Mutating a minibinder against a bacterial cupin

The target is a cupin from Pseudomonadota: MTVGLPPIQRVVTGHNANGRACFVSEDVAEPQLVPTGDANFLLLWTTATVPADNNDETDGRARDVGTTLKGGSAFRIVDMLPGGESPFHRTNSIDYGIVLDGEIELELEDGRRTTVRKHGVIIQRGTNHLWRNTTDKPCRIAFILIEAPAYRHNGLPLDEAKPEQVDSRYGEEPIK

The starting binder is: MLTKKQKRAFKRIRKLFLRKIKSMAKFYKRLLKKKASKDALEEAKERLLRLIKLFKDFLKNPEKSKEYEKNFFYI

Structure prediction before any mutation:
């Protein structure tokens, strides 16, 4: 549970046996702490494909997924805790982020940074990046990641990359 | 006793833990310097101590090092 932020109401629609629009679930969920203590994560829904298939009867809340879902999409709430920081990394996705509360620093390459405030929107197009919460309060962000082919530089793909591959500061203090 | 693959995993995951611990310790020091509230300081300290406890558990289980990678967050 993230101190000072409410749990997440989740409403999922579908069709009943008569083909009529209905609510197939209405629940309340809480983002859960990652073991390293940087953030609380909540998976809201997934699709196995893009375009999504509304005839897919698999429960999109229950797929075992990494950051991205190959061929599909993943929708999450992330509460970035005070002092939390990801290392640099890159995913094969287009990412939509919406800051629901607090604020977050987004850092790209060569020291390029911006602060995204409450109600701010992020559109991340397969770029090497990190997130940093330098404040004393949590930042809540809704993230939708949709699998996308890697960006190509001079014909060569900038494929998914873990921190040890793209973070030259890996093992160093990211901020004083 | 450890395989080459297990030794490589141990080294890699240890590096992840050490970077995270350094980052959290620096954040705690920053809160001290700006005289953050008692609650903010205690929360940062508890998060750091939890991380150190997890690191100690990792060190006791070098053959299972790769399993600890799931504890690191990336988005």
């Amino acid at each position: 549970m993230t101190v000072g932020l409410p749990p997440i109401q989740r409403v999922v629609t579908g069709h009943n046996a008569n083909g009529r629009a209905c609510f197939v679930s209405e629940d309340v969920a809480e983002p859960q702490l990652v073991p390293t203590g940087d953030a609380n994560f909540l998976l809201l829904w997934t699709t196995a494909t893009v375009p999504a298939d509304n005839n897919d009867e698999t429960d999109g809340r229950a797929r075992d997924v990494g950051t991205t879902l190959k061929g599909g999409s993943a929708f999450r709430i992330v509460d970035m805790l005070p002092g939390g920081e990801s290392p640099f990394h890159r995913t094969n996705s287009i990412d939509y982020g919406i800051v629901l509360d607090g604020e977050i620093e987004l850092e790209l390459e060569d020291g390029r940074r911006t602060t995204v405030r409450k109600h701010g929107v992020i559109i991340q197009r397969g770029t090497n990046h990190l997130w940093r919460n330098t404040t004393d309060k949590p930042c809540r962000i809704a993230f939708i990641l949709i699998e996308a082919p890697a960006y190509r530089h001079n014909g060569l793909p900038l494929d998914e990359a873990k921190p040890e591959q793209v973070d030259s500061r890996y093992g160093e203090e990211p901020i004083k | 006793m450890l395989t080459k693959k297990q030794k490589r995993a141990f080294k890699r995951i240890r590096k992840l833990f050490l970077r995270k611990i350094k980052s959290m310790a620096k954040f705690y020091k920053r809160l001290l310097k700006k005289k953050a509230s008692k609650d903010a300081l205690e929360e940062a300290k508890e998060r750091l101590l939890r991380l150190i406890k997890l690191f100690k558990d990792f060190l006791k289980n070098p053959e299972k090092s790769k399993e600890y990678e799931k504890n690191f967050f990336y988005i």

All complexes here are computer models, and the binding outcomes drawn from them are predictions, not measurements.

Which way do K20E and K34I shift affinity? In the binder's first helix, K20 forms a salt bridge with target D38, and K34 with target D136. Predicted affinity falls sharply. The binder shifts, I34 finds no steady partner, and E20 sits near D38, where like charges probably repel.

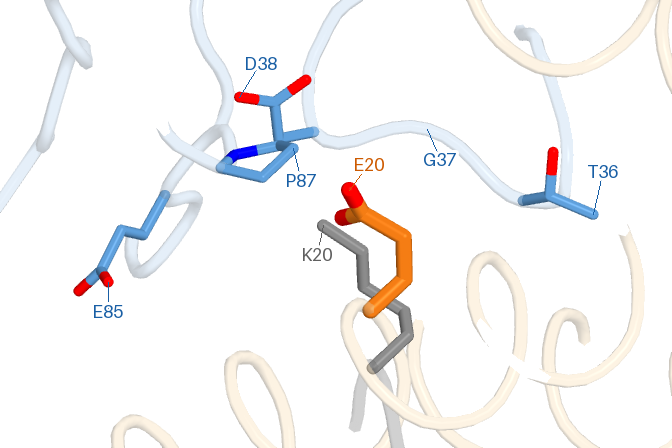
K20E near target D38 and E85, with the old side chain gray, the new one orange and target residues blue. Throughout, dashed lines are the polar contacts of just the one model drawn; the discussion ignores those that don't recur across predictions.

Could you tell me whether K20P, R30F and Y74H improve affinity? K20 pairs with target D38, R30 has no steady contact, and Y74, in the binder's tail, rests against target P87, H89 and P163. No, predicted affinity drops. The D38 bridge and P163 contact disappear, and proline may also strain the helix.

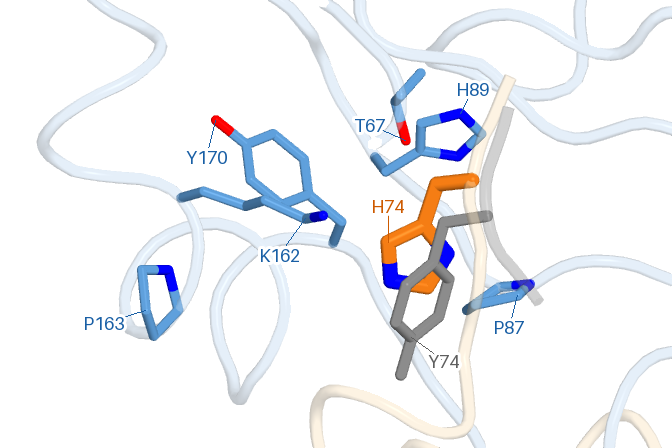
Y74H beside target P87, H89 and P163.

Does the F73V variant gain or lose affinity? The tail's F73 touches target V34, D38, F41, M80 and S86. It gains predicted affinity and becomes the current lead. Valine keeps only V34, F41 and S86, so perhaps the ring was crowding this site.

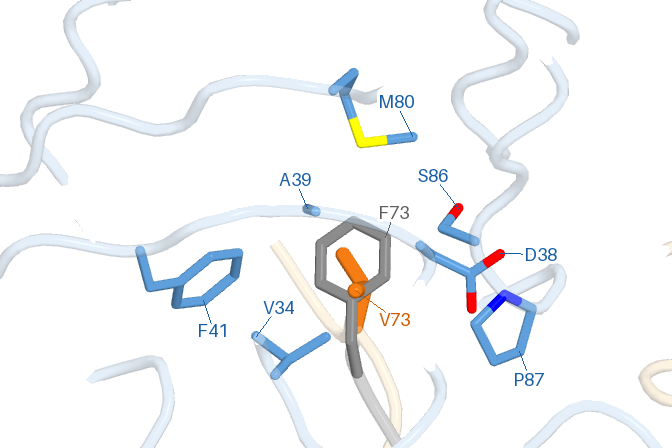
F73V among target V34, F41, M80 and S86.

Would a variant with R47F, E69Q and I75Y beat the current lead? R47, in the second helix, hydrogen-bonds to the backbone of target G37 and P82. E69 touches target K162, and the terminal I75 nestles against target F41, F143 and L145. Probably not; it is predicted to fall short. F47 cannot make those hydrogen bonds, Q69 leaves K162, and Y75 trades L145 for other hydrophobic neighbors. Any of these could be responsible.

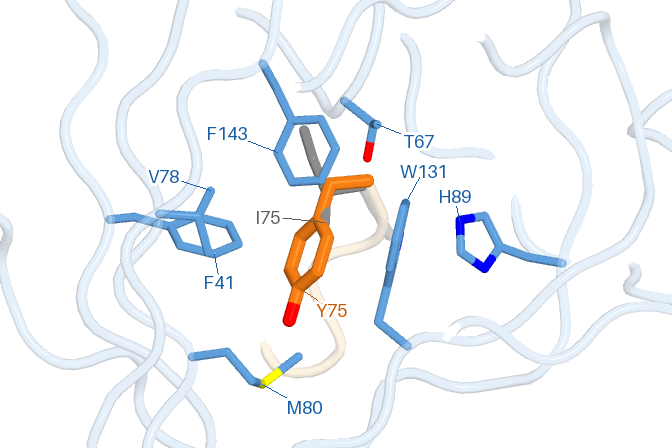
I75Y among target F41, V78, M80, W131 and F143.

Do F27I, K34H and L51K make a better binder? F27 lies against target P82 and G83, K34 grazes target D136, and L51 touches target T36. No, a far worse one is predicted. The model finds no reliable binding arrangement, leaving no contacts to interpret.

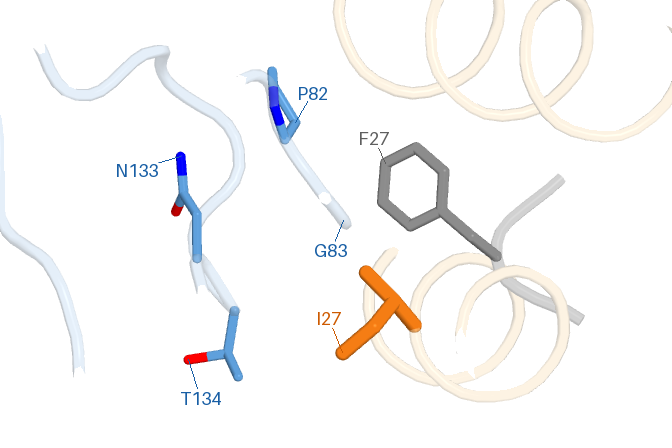
F27I near target P82 and G83.

In which direction do M24K and R47N move affinity? M24 only brushes target T36 and G37, while R47 bonds to the G37 and P82 backbone. Predicted affinity rises, and both mutations are kept. K24 adds a salt bridge to target D38, and the shorter N47 still bonds to G37. The extra charge pairing plausibly helps, though neither mutation is tested alone.

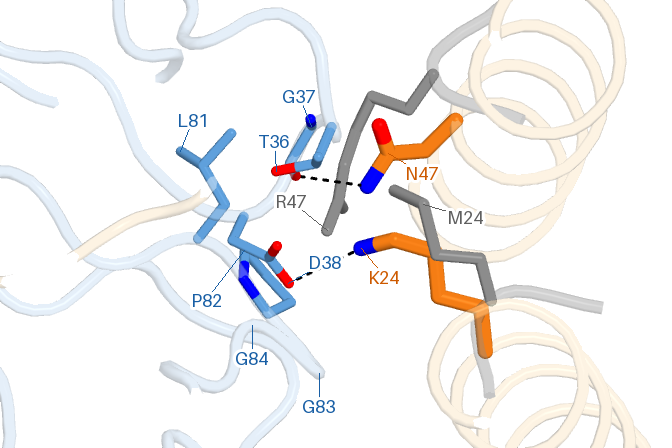
R47N and M24K around target G37, D38 and P82.

Can you say whether F27L and R50Y improve affinity? F27 now covers target P82, G83 and T135, and R50 touches target L33. No, predicted affinity drops steeply, and no dependable complex emerges. Losing F27 is a suspect for the second time, but R50Y could also be responsible.

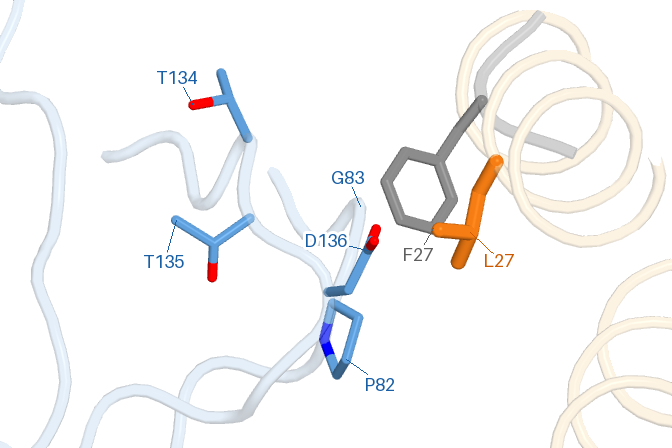
F27L near target P82, G83 and T135.

Is affinity gained or lost with E43Y and N71R? E43 hardly reaches target V3, while N71, just before the tail, touches target P35 and hydrogen-bonds with T36. The model predicts a loss. Y43 reaches target M1 and P82, but the binder shifts and R71 loses the T36 bonds, perhaps because arginine is too long here.

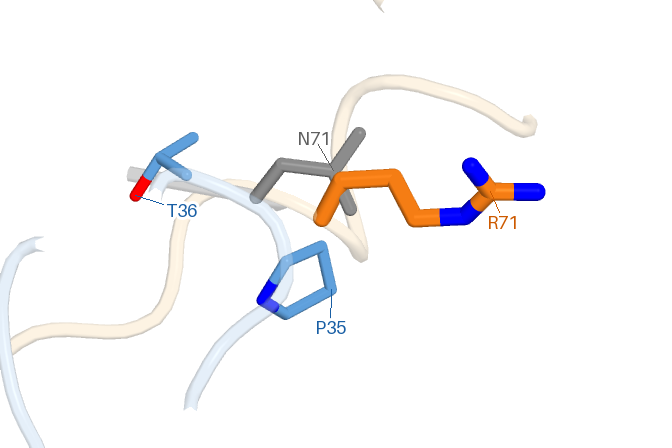
N71R beside target P35 and T36.

If built, would a variant with F27L and E69G outdo the current lead? F27 spans target P82, G83 and T135, and E69 has no steady partner. Probably not; it is predicted to fall far short. L27 holds only P82, and the binder moves, breaking N71's bonds to target T36. The flat ring may seat the helix better than leucine does, though glycine could also loosen the third helix.

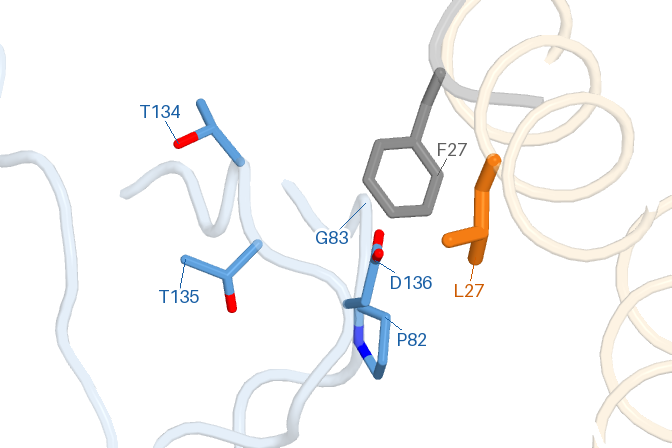
F27L beside target P82, G83, T134 and T135.

Does N71Y make this a better binder? N71 sits against target P35 and bonds with T36. No, it is predicted to be much worse. Y71 loses the backbone-to-backbone bond with T36, while binder L54 and F72 lose target T36 and P87 respectively. The bulky ring seems to disturb a close fit.

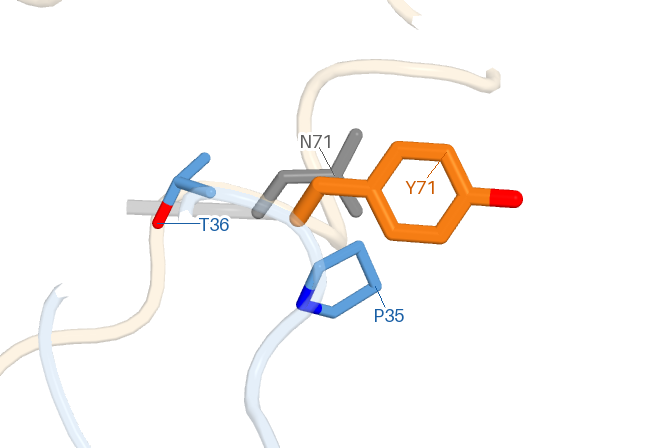
N71Y next to target P35 and T36.

Which way does affinity go with K26E, R50H and N71S? K26 has no steady contact, R50 touches target L33, and N71 holds target P35 and T36. Upward, by prediction, and this becomes the current lead. S71 preserves asparagine's contacts, and H50 adds a hydrogen bond to the P35 backbone. Both plausibly suit this loop, but the credit cannot be divided.

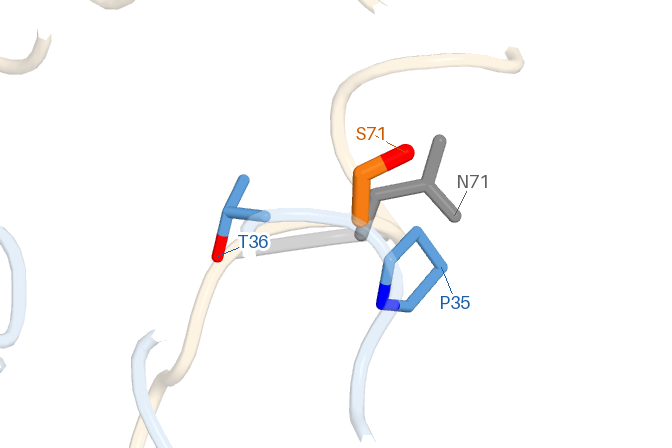
N71S beside target P35 and T36.

Would you tell me whether E43Y alone improves affinity? E43 now just skims target P82. No, predicted affinity is about steady, and the mutation is not kept. Y43 meets target M1, V3 and P82 for no net benefit, while binder I75 loses target F41. This suggests N71R caused the earlier pair's loss.

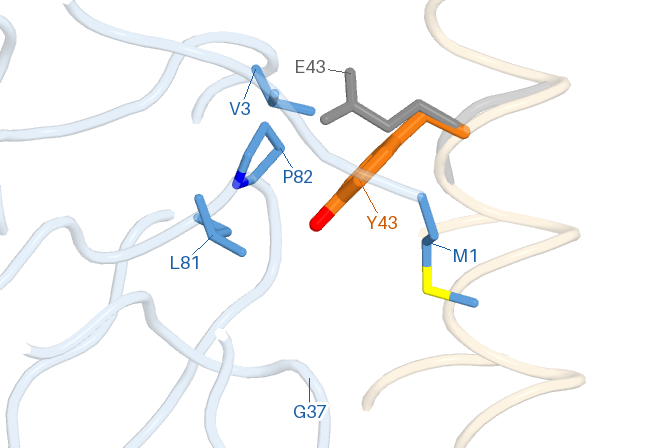
E43Y near target M1, V3 and P82.

Does a variant with L54W, E69D and I75N gain or lose affinity? L54 touches target P35 and T36, E69 pairs with target K162, and I75 occupies the target's F41, F143 and L145 pocket. It loses heavily in the prediction. W54 and D69 keep those partners, but the binder shifts and N75 gives up L145 while bonding to target R76. A polar amide probably suits this greasy pocket poorly.

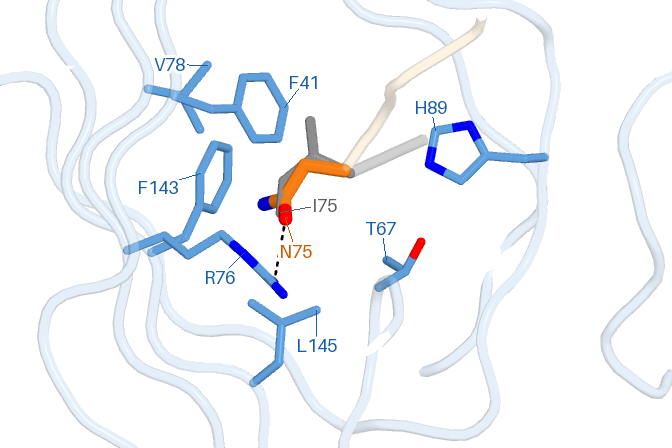
I75N among target F41, R76, F143 and L145.

Would R19W, S71Y and F72H together beat the current lead? R19 lies along target R169 and Y170, S71 bonds with target T36, and F72 touches T36 and P87. Probably not; predicted binding is far weaker. W19 exchanges Y170 for target E85, S86 and P87, and H72 loses P87. Y71 again lacks the backbone-to-backbone bond, which may be explanation enough.

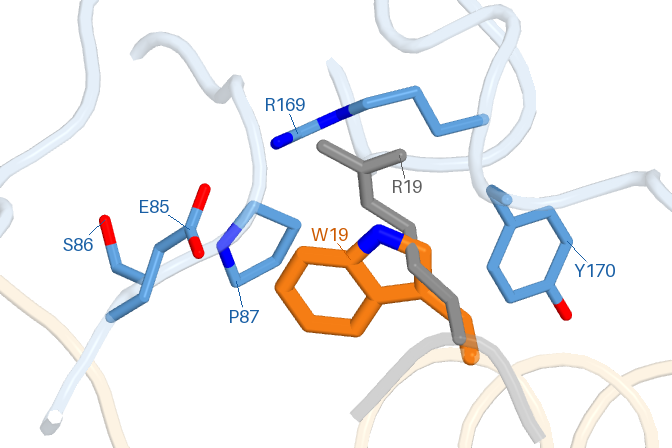
R19W near target E85, P87, R169 and Y170.

Do R19M, E43I and N47T give a better binder? R19 lies against target Y170 and the like-charged R169, E43 grazes target P82, and N47 bonds to target G37. No, the prediction is far worse. M19 keeps both neighbors without the charge, I43 scarcely reaches target M1, and T47 loses the hydrogen bond, one possible cause.

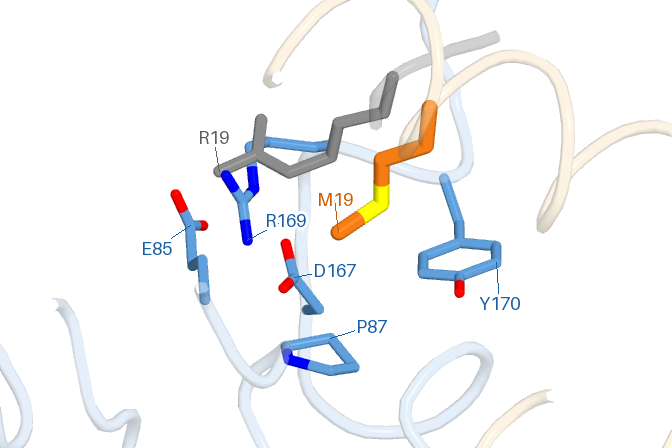
R19M beside target R169 and Y170.

In which direction does N47H shift affinity? N47 hydrogen-bonds to the backbone of target G37. Downward, the model predicts. H47 only brushes target G37 and L81, and this lone mutation supports the idea that the bond matters.

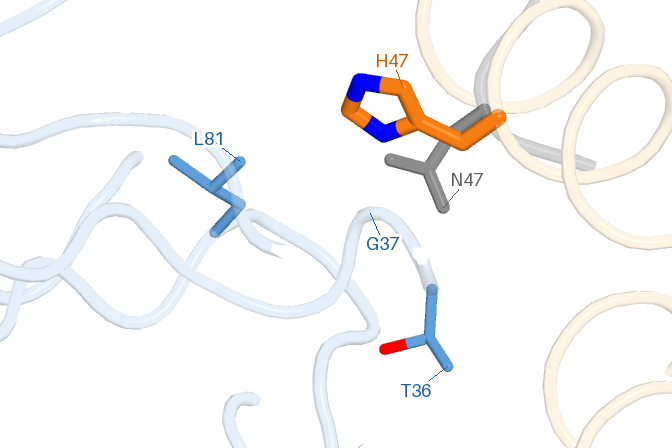
N47H near target G37 and L81.

Could you say whether K20G and K24E improve affinity? Both lysines form salt bridges with target D38. No, predicted affinity drops sharply. Both bridges vanish and the binder shifts, bringing E24 against target L33. The lysines probably anchor this helix, which glycine may also destabilize.

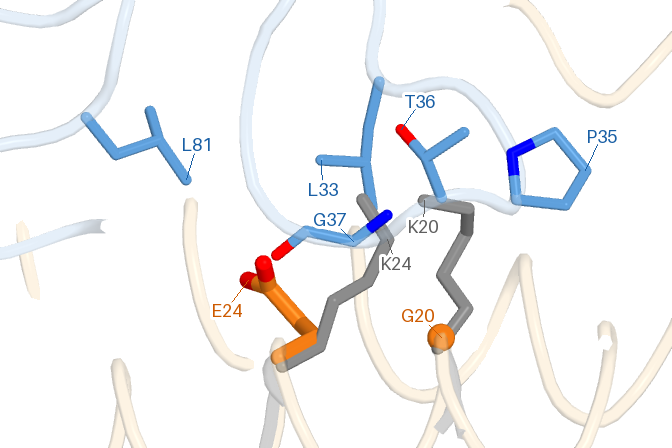
K20G and K24E near target L33, P35, T36 and G37, with the earlier binder overlaid on the variant's pose.

Do R12Y and E46N gain or lose affinity for the binder? R12, early in the first helix, forms a salt bridge with target E164, and E46 has no steady contact. They gain predicted affinity, and both are kept. Y12 gives up the bridge but lies against target P163 and E164. A ring against proline may be the better match, although N46, still without a partner, could contribute indirectly.

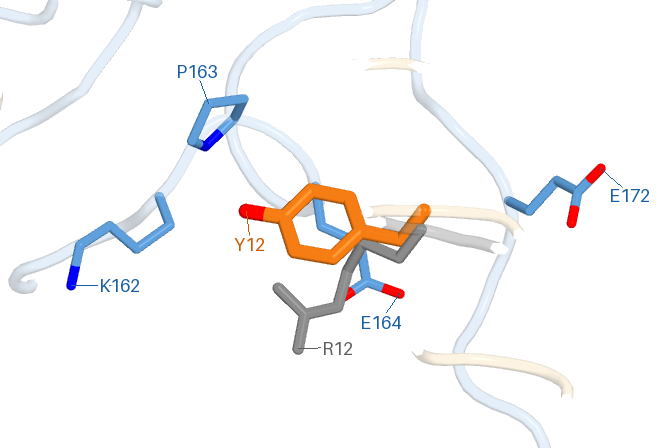
R12Y beside target P163 and E164.

This last variant is the best overall, predicted to bind far better than the start. It carries R12Y, M24K, K26E, E46N, R47N, R50H, N71S and F73V: MLTKKQKRAFKYIRKLFLRKIKSKAEFYKRLLKKKASKDALEEAKNNLLHLIKLFKDFLKNPEKSKEYEKSFVYI

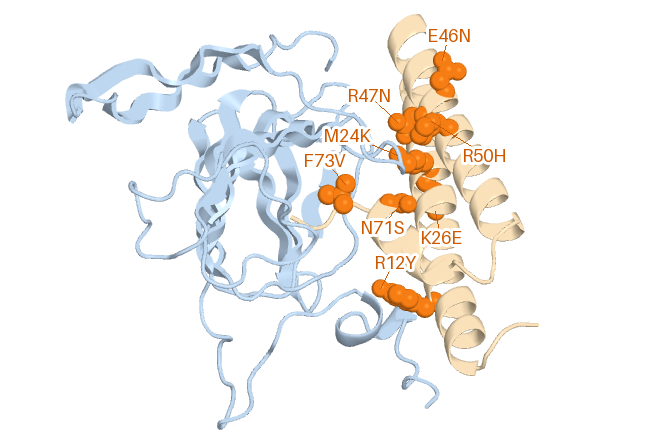
The final complex, with the target pale blue, the binder pale orange and the side chains changed from the start as orange spheres.

The predictions favor a tail that reaches into the target's hydrophobic pocket. I75 meets target F41, F143 and L145 while its backbone bonds to H89, H129 and W131, and a compact valine suits binder position 73. Along the target's P35 to D38 loop, they favor a small polar residue at binder position 71, asparagine at 47 bonding to G37, and lysines at 20 and 24 facing D38. Rings at binder positions 27 and 12 cover target P82 and P163 respectively, though the evidence for them comes from combined mutations.

The clearest things to avoid are bulk at position 71 and losing the hydrogen bond from 47. Variants that remove the lysines facing D38, or replace R19, F27 or I75, also fare worse in the models, though always with more than one mutation present. Extra contact alone, as at position 43, brings no predicted gain.